The target was the DRBM domain of ribonuclease 3 from Verminephrobacter eiseniae.

Target sequence: DAKTALQEWLASRKMKPPQYQVVARVGAAHCPTFEVACGIPALGLTERGSAGSRQAGEQAAAAAMLATLKA

Starting minibinder sequence: SPEAKRRAELKEEYSILRTQRNNIKEVIRDLKDQIRKAKEELERQQAAGNQQEAAATAAKIARLQGPLKQAKRNLKQYERKMRRTKRELA

Computed backbone of the complex, before any changes:
């Protein structure tokens, strides 16, 4: 999955793991959308992803970060 | 001795900074390469009249500009820290 792949990419370069933070929760309580930020402190980069759960939002943010790092 | 310990700590700090600076330089190089390749592809798509594909490629180029600028800023910060640490070792 994207979180594991990103963590491995960073570890191979001796970088600290990614930091995830929910930055918004929108929509109805029974059908929320979580916006999650994925940060790489050593690179000063942040990417975002959204999904219907916190964990899926983290995966989306990690996938966005990998797309920036790897194309 | 306290002096030897201080110098060892500074050398370790410099080594960590150098590793991170090199990582940032690699990321910047890869981002520049991605943008260059995308601009070449955009040119081909526009010449072929592939408007939908061209729009997607242009969006990719635009999306990568922010991360590239941020990585360049972060590189400058690491380079400043390395110079300061090196001066303390002198």
């Amino acid at each position: 999955d994207a979180k594991t792949a990103l963590q491995e990419w960073l570890a191979s370069r001796k970088m600290k793991p990614p930091q995830y933070q929910v930055v918004a929760r929108v929509g109805a309580a029974h059908c929320p959308t979580f916006e999650v930020a994925c940060g790489i402190p050593a690179l000063g980069l942040t990417e975002r992803g959204s999904a219907g759960s916190r964990q899926a939002g983290e995966q989306a943010a990690a996938a966005a970060m990998l797309a920036t790092l790897k194309a | 001795s306290p002096e030897a310990k201080r110098r060892a700590e500074l050398k370790e700090e410099y080594s960590i900074l150098r590793t991170q600076r090199n990582n940032i330089k690699e990321v910047i190089r890869d981002l520049k390469d991605q943008i260059r390749k995308a601009k070449e592809e955009l040119e081909r798509q526009q010449a072929a009249g592939n408007q939908q594909e061209a729009a997607a490629t242009a969006a990719k180029i635009a999306r990568l500009q922010g991360p590239l600028k941020q990585a360049k800023r972060n590189l400058k910060q690491y380079e400043r820290k390395m110079r300061r640490t090196k001066r303390e070792l002198a």

All structures and binding effects described here were predicted by computation, and none was measured.

The first variant changed Y to F at position 78, in the binder's second helix, where the tyrosine lay against target A42 and hydrogen-bonded to its backbone. In this variant, the predicted bond with the target was far weaker than in the starting design, which remained the parent sequence, the best design so far and the basis for the next substitution. No reliable bound arrangement emerged. Phenylalanine keeps the ring but lacks the hydroxyl, which suggested that the hydrogen bond mattered.

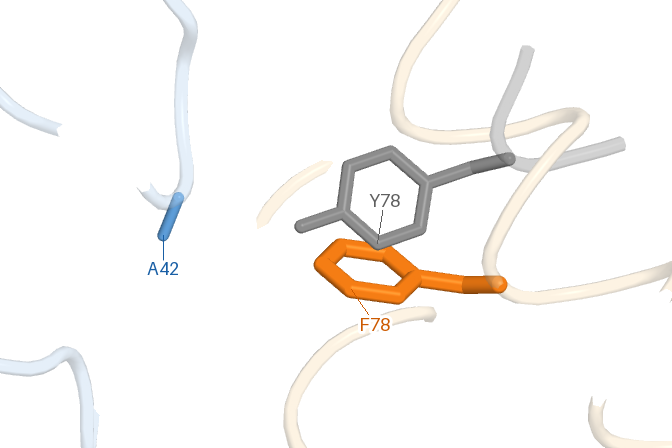
Y to F at position 78 beside target A42, with the old side chain in gray, the new one in orange and the target in blue. These views use one predicted model apiece and draw its polar contacts as dashes; only those that persist from model to model count as bonds in the text.

Q to R at position 20 replaced a first-helix glutamine that only grazed target K14, M15 and A42. The modelled interaction lost a great deal of strength against the parent sequence, and the binder could not be placed with confidence. A longer, positively charged side chain may have been unwelcome so near target K14.

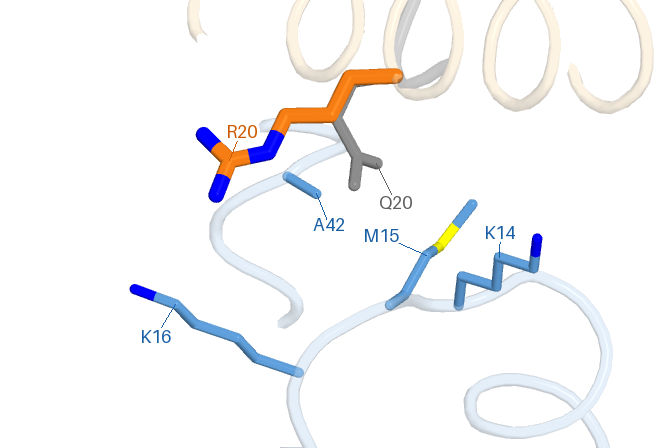
Q to R at position 20, overlaid on the parent pose, with target K14, M15, K16 and A42.

Farther along the first helix, Q to W at position 34 replaced a residue that hydrogen-bonded to the backbone of target T68 and rested on target A71. With this substitution, binding was expected to be much poorer. There was no dependable pose to inspect, but a bulky indole probably could not reproduce the slender amide's approach to the backbone.

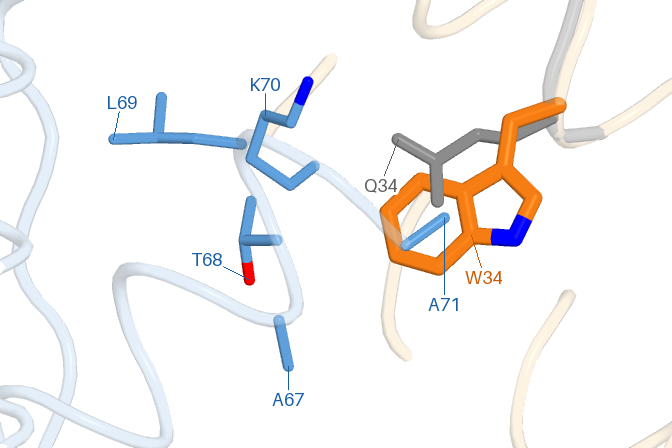
Q to W at position 34, overlaid on the parent pose, with target residues A67 through A71.

R to H at position 63 altered a second-helix residue in marginal contact with target T68. In this variant, the computed bond with the target was far stronger than in the parent sequence, and the substitution was carried forward. Binder H63 formed a hydrogen bond to target E47. Elsewhere, binder Q34 settled against target K70, although binder K37 also came near that like charge. The likeliest source of the gain was the compact imidazole finding a polar partner that arginine had not engaged.

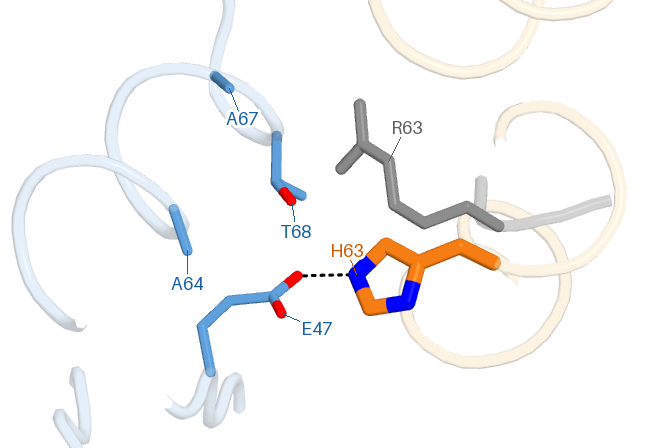
R to H at position 63, with target E47, A64, A67 and T68.

D to T at position 30 exchanged a first-helix aspartate that scarcely reached target L69. The predicted interaction lost strength against the parent sequence, and the variant was set aside. Binder T30 packed against target K70 and A71, while binder Q34 shifted from target K70 toward A67 and A71, and binder P67 lost its contact with target T68. In this background, the rearrangement may have cost more than the new packing supplied.

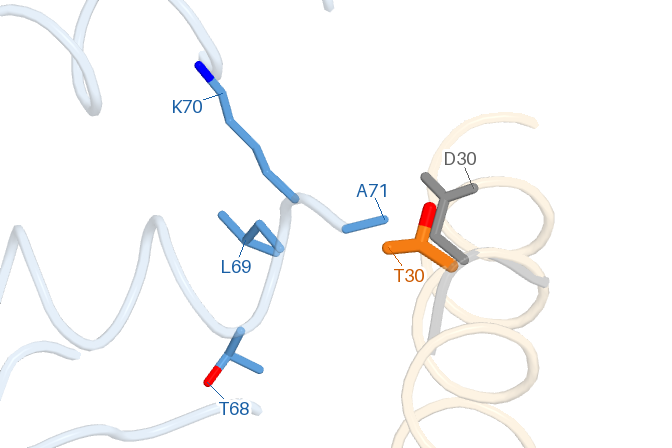
D to T at position 30, with target T68, L69, K70 and A71.

A to V at position 71 of the binder enlarged a second-helix residue that just brushed target L43 and L45. With valine there, binding was predicted to be better, and this variant became the parent sequence. Binder V71 and Q70 both packed against target L45, and binder N74 against target G44. The branched hydrocarbon plausibly filled space beside the leucine, outweighing the loss of binder I24's contact with target L43 and of the hydrogen bond from binder Y78.

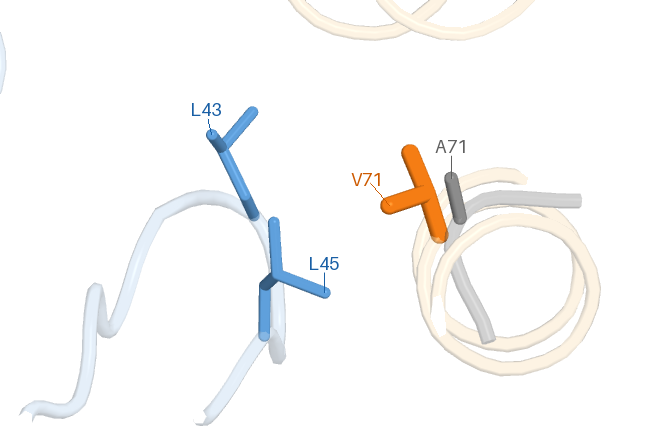
A to V at binder position 71, with target L43 and L45.

The next variant combined Q to N at position 20, Q to K at position 34 and P to H at position 67. Binder Q20 had by now been hydrogen-bonding to the backbone of target K14. Binder Q34 had bonded to the backbone of target T68 and touched K70, while binder P67, in the second helix, had rested on target L45 and T68. The modelled bond with the target was far weaker than in the parent sequence. Binder N20 made only glancing contact, K34 bonded to the backbone of target A67, T68 and K70, and binder H67 kept the proline's partners. Binder Q70 left target L45, perhaps crowded by the histidine, but no substitution could be blamed individually.

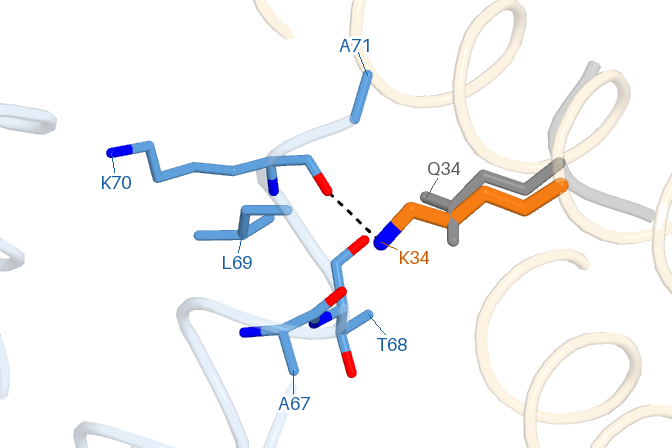
Q to K at position 34, with target residues A67 through A71.

Another combination joined Q to N at position 20 and Q to K at position 34 with D to T at position 30. The glutamines had bonded to the backbone of target K14 and T68, respectively, and the aspartate had no lasting partner. The predicted interaction gained strength over the parent sequence, and all three substitutions were kept. Binder T30 lay against target A71, binder N20 stayed peripheral, and binder Y78 regained its hydrogen bond. Binder K34 again reached the backbone of target A67, T68 and K70, where exposed carbonyls at a helix end would suit an ammonium group. The gain belonged to the combination, since threonine alone had been unfavorable in an earlier background and the other substitutions had fared badly alongside binder H67.

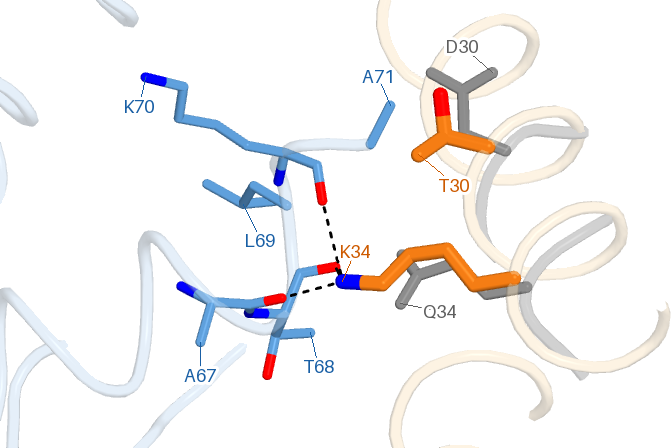
Q to K at position 34 and D to T at position 30, with target residues A67 through A71.

E to D at position 26, K to W at position 34 and N to L at position 74 were then made together. Binder E26, in the first helix, had formed a salt bridge with target R13, binder K34 had held the target's helix end, and binder N74, in the second helix, had bonded to the backbone of target L43. With these substitutions, binding was expected to be far poorer, and no trustworthy pose was found. Lost backbone hydrogen bonds were a plausible cause, consistent with the earlier tryptophan at position 34, although the effects were not separated.

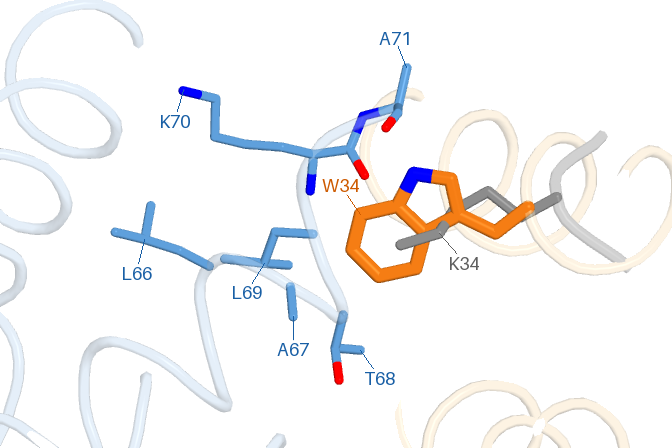
K to W at position 34, overlaid on the parent pose, with target residues L66 through A71.

I to E at position 16 changed a first-helix residue with no persistent target contact. In this variant, the predicted bond was about as strong as in the parent sequence, which was retained. Glutamate found no partner either, so the position probably lay too far from the target for its charge to matter.

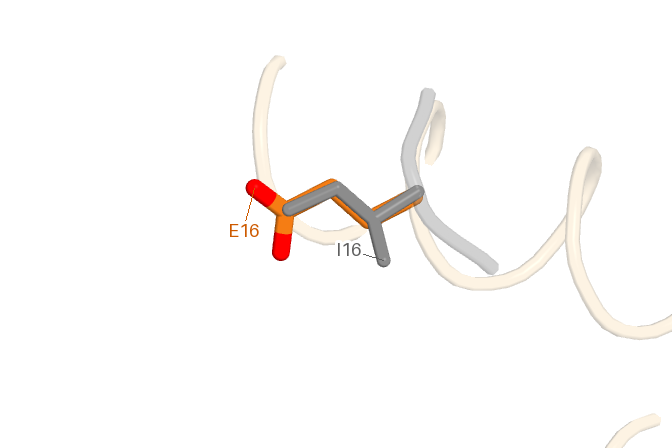
I to E at position 16, with no target residue near enough to be shown.

T to E at position 30 replaced the threonine resting on target A71. The computed interaction lost much of its strength against the parent sequence. Binder E30 formed a salt bridge with target R13, while binder E26 lost its own. Binder V27 also left target L69, and binder Y78 lost its hydrogen bond. Reaching for the arginine may have pulled the binder out of register, at a cost that new packing by its L64 and V71 did not repay.

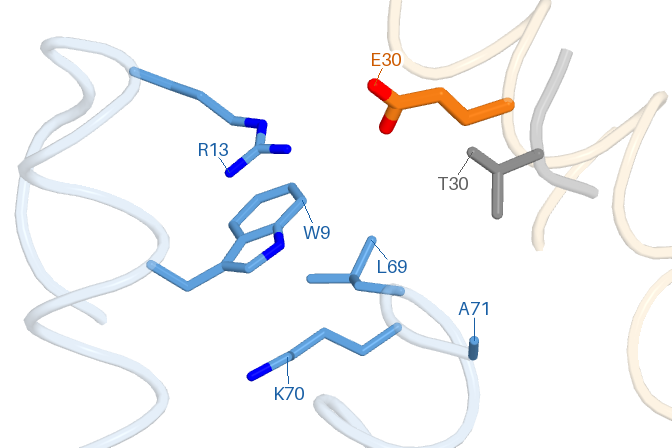
T to E at position 30, with target W9, R13, L69, K70 and A71.

N to D at position 23 altered a first-helix residue that hydrogen-bonded to the backbone of target R13 and lay against M15. With aspartate there, binding was predicted to be much poorer. Binder D23 packed against both residues but made no backbone bond, and the binder's E26 salt bridge and Y78 hydrogen bond disappeared too. An amide can donate a hydrogen bond to a carbonyl whereas a carboxylate cannot, which probably explained the loss.

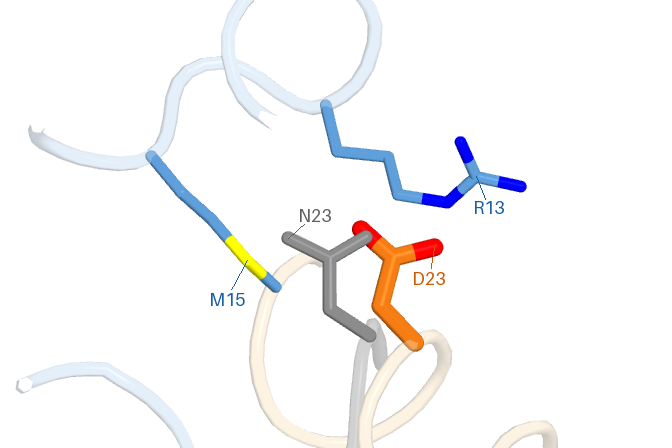
N to D at position 23, with target R13 and M15.

L to N at position 64 replaced a second-helix leucine that only skimmed target T68. The variant's modelled bond with the target was about as strong as before, and the parent sequence stood. Asparagine made no stable contact, while binder K34 added packing against target A71. The leucine had apparently contributed little.

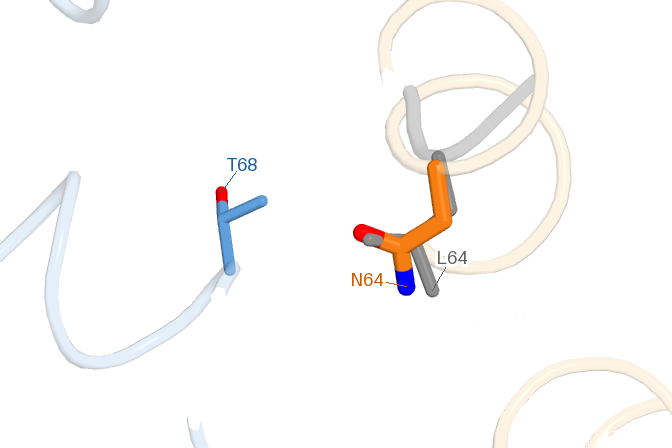
L to N at position 64, with target T68.

E to D at position 26, now made alone, shortened the side chain that paired with target R13. The predicted interaction roughly kept the strength of the parent sequence, which stayed in place. Binder D26 had no consistent target contact, so the salt bridge appeared dispensable, as exposed ion pairs competing with water often are.

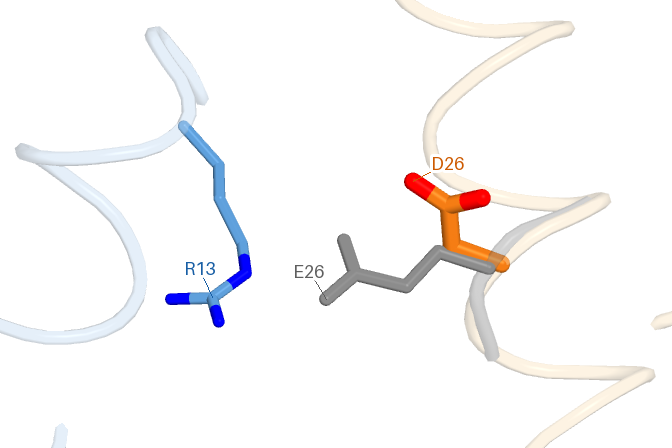
E to D at position 26, with target R13.

V to T at position 27 put a hydroxyl in place of a methyl on a first-helix residue packed against target L43 and L69. With this substitution, binding was expected to be comparable, and valine was retained. Binder T27 made only light contact with target L43, L45 and L69. Its similar branched shape may have preserved the surrounding fit despite the looser packing.

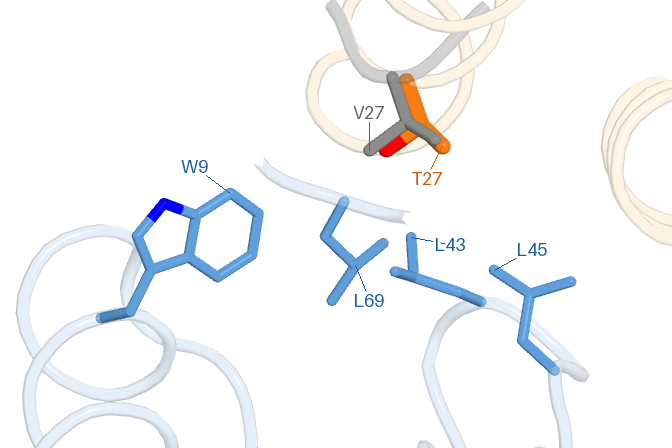
V to T at position 27, with target W9, L43, L45 and L69.

T to W at position 19, N to D at position 23 and Y to R at position 78 came together. Binder T19, in the first helix, had grazed target R13 and K14, while binder N23 and Y78 had bonded to the backbone of target R13 and A42, respectively. In this variant, the predicted bond with the target was weaker than in the parent sequence. Binder W19 lay on target K14 and binder D23 on target R13, but binder R78 hardly reached target A42. The lost backbone bonds probably drove the decline. New contacts, including a bond from binder Q70 to the backbone of target T46, may have made it milder than with aspartate alone.

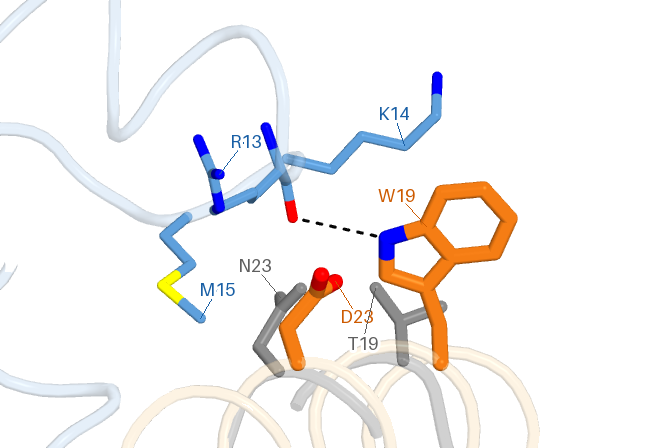
N to D at position 23 and T to W at position 19, with target R13, K14 and M15.

I to W at position 24 enlarged a first-helix residue in slight contact with target A42 and L43. The modelled interaction lost strength sharply against the parent sequence, and no convincing complex resulted. Slight contact need not mean spare room, and the indole was probably too large for the space.

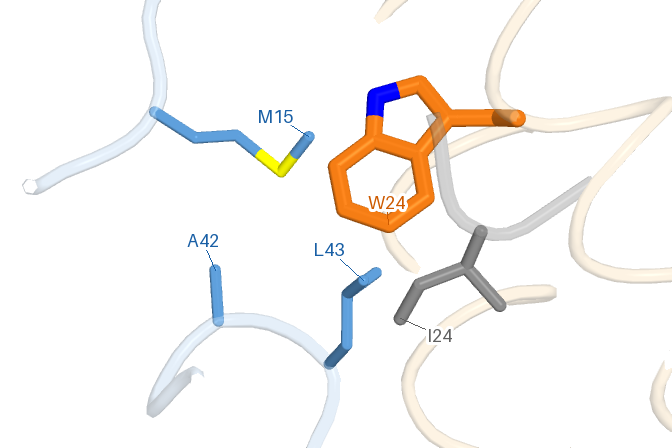
I to W at position 24, with target M15, A42 and L43.

T to Q at position 30 exchanged the threonine lying against target A71 for a longer, neutral side chain. With glutamine there, binding was predicted to be far poorer. Binder Q30 merely brushed target L69, and binder E26 lost its salt bridge. Because that bridge had seemed dispensable, the missing threonine packing was the likelier cause, though the contacts did not fully explain so large a drop.

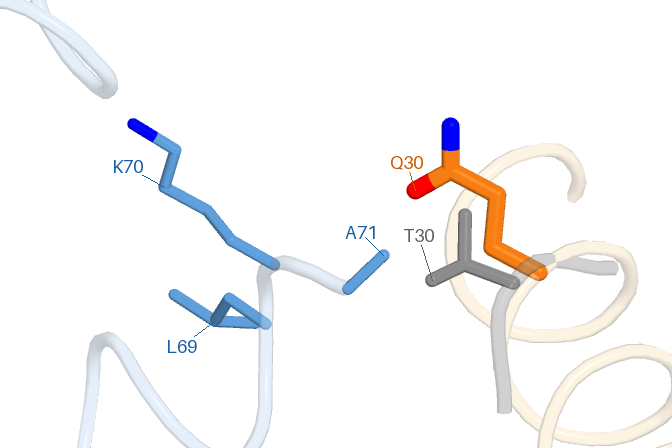
T to Q at position 30, with target L69, K70 and A71.

E to S at position 26 replaced the charged partner of target R13 with a small neutral residue. In this variant, the computed bond with the target was about as strong as in the parent sequence, which was kept. Serine made no lasting contact, supporting the inference that neither length nor charge was needed there.

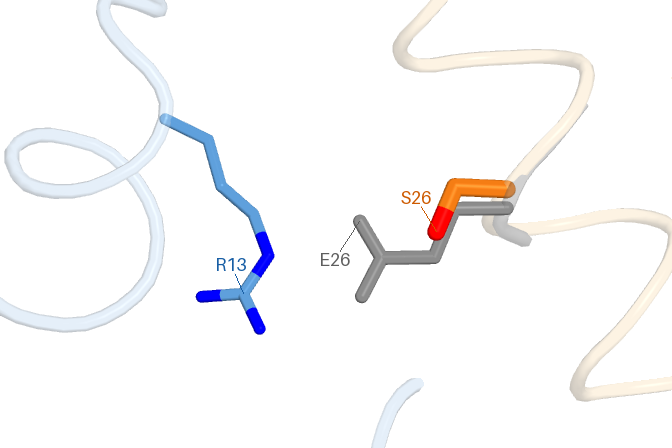
E to S at position 26, with target R13.

The best design overall carried Q to N at position 20, D to T at position 30, Q to K at position 34, R to H at position 63 and A to V at position 71. It was predicted to bind far better than the starting design, with a confidently modelled interface.

Final sequence: SPEAKRRAELKEEYSILRTNRNNIKEVIRTLKDKIRKAKEELERQQAAGNQQEAAATAAKIAHLQGPLKQVKRNLKQYERKMRRTKRELA

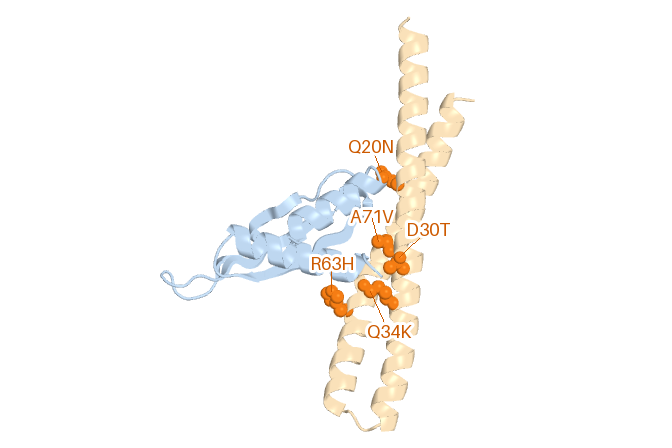
The whole final complex, with the target in pale blue, the binder in pale orange and the side chains that differ from the start as orange spheres.

The predictions favored a binder that offered hydrogen bond donors to the target's backbone around a modest hydrophobic patch. On the binder, that meant asparagine at position 23 for target R13 and tyrosine at position 78 for target A42. Lysine at position 34 met the helix end around target T68, and asparagine at position 74 met target L43, although neither was tested in isolation. The clearest individual gains came from histidine at binder position 63, facing target E47, and valine at binder position 71, against target L45. A small branched residue sufficed at binder position 27, and once lysine occupied position 34, threonine at position 30 was strongly preferred to glutamate or glutamine.

Binder positions 16, 26 and 64 tolerated the substitutions made singly there, even at the cost of a salt bridge. The predictions argued against tryptophan at positions 24 and 34, arginine at position 20, and removal of the hydrogen bond donors at positions 23 and 78.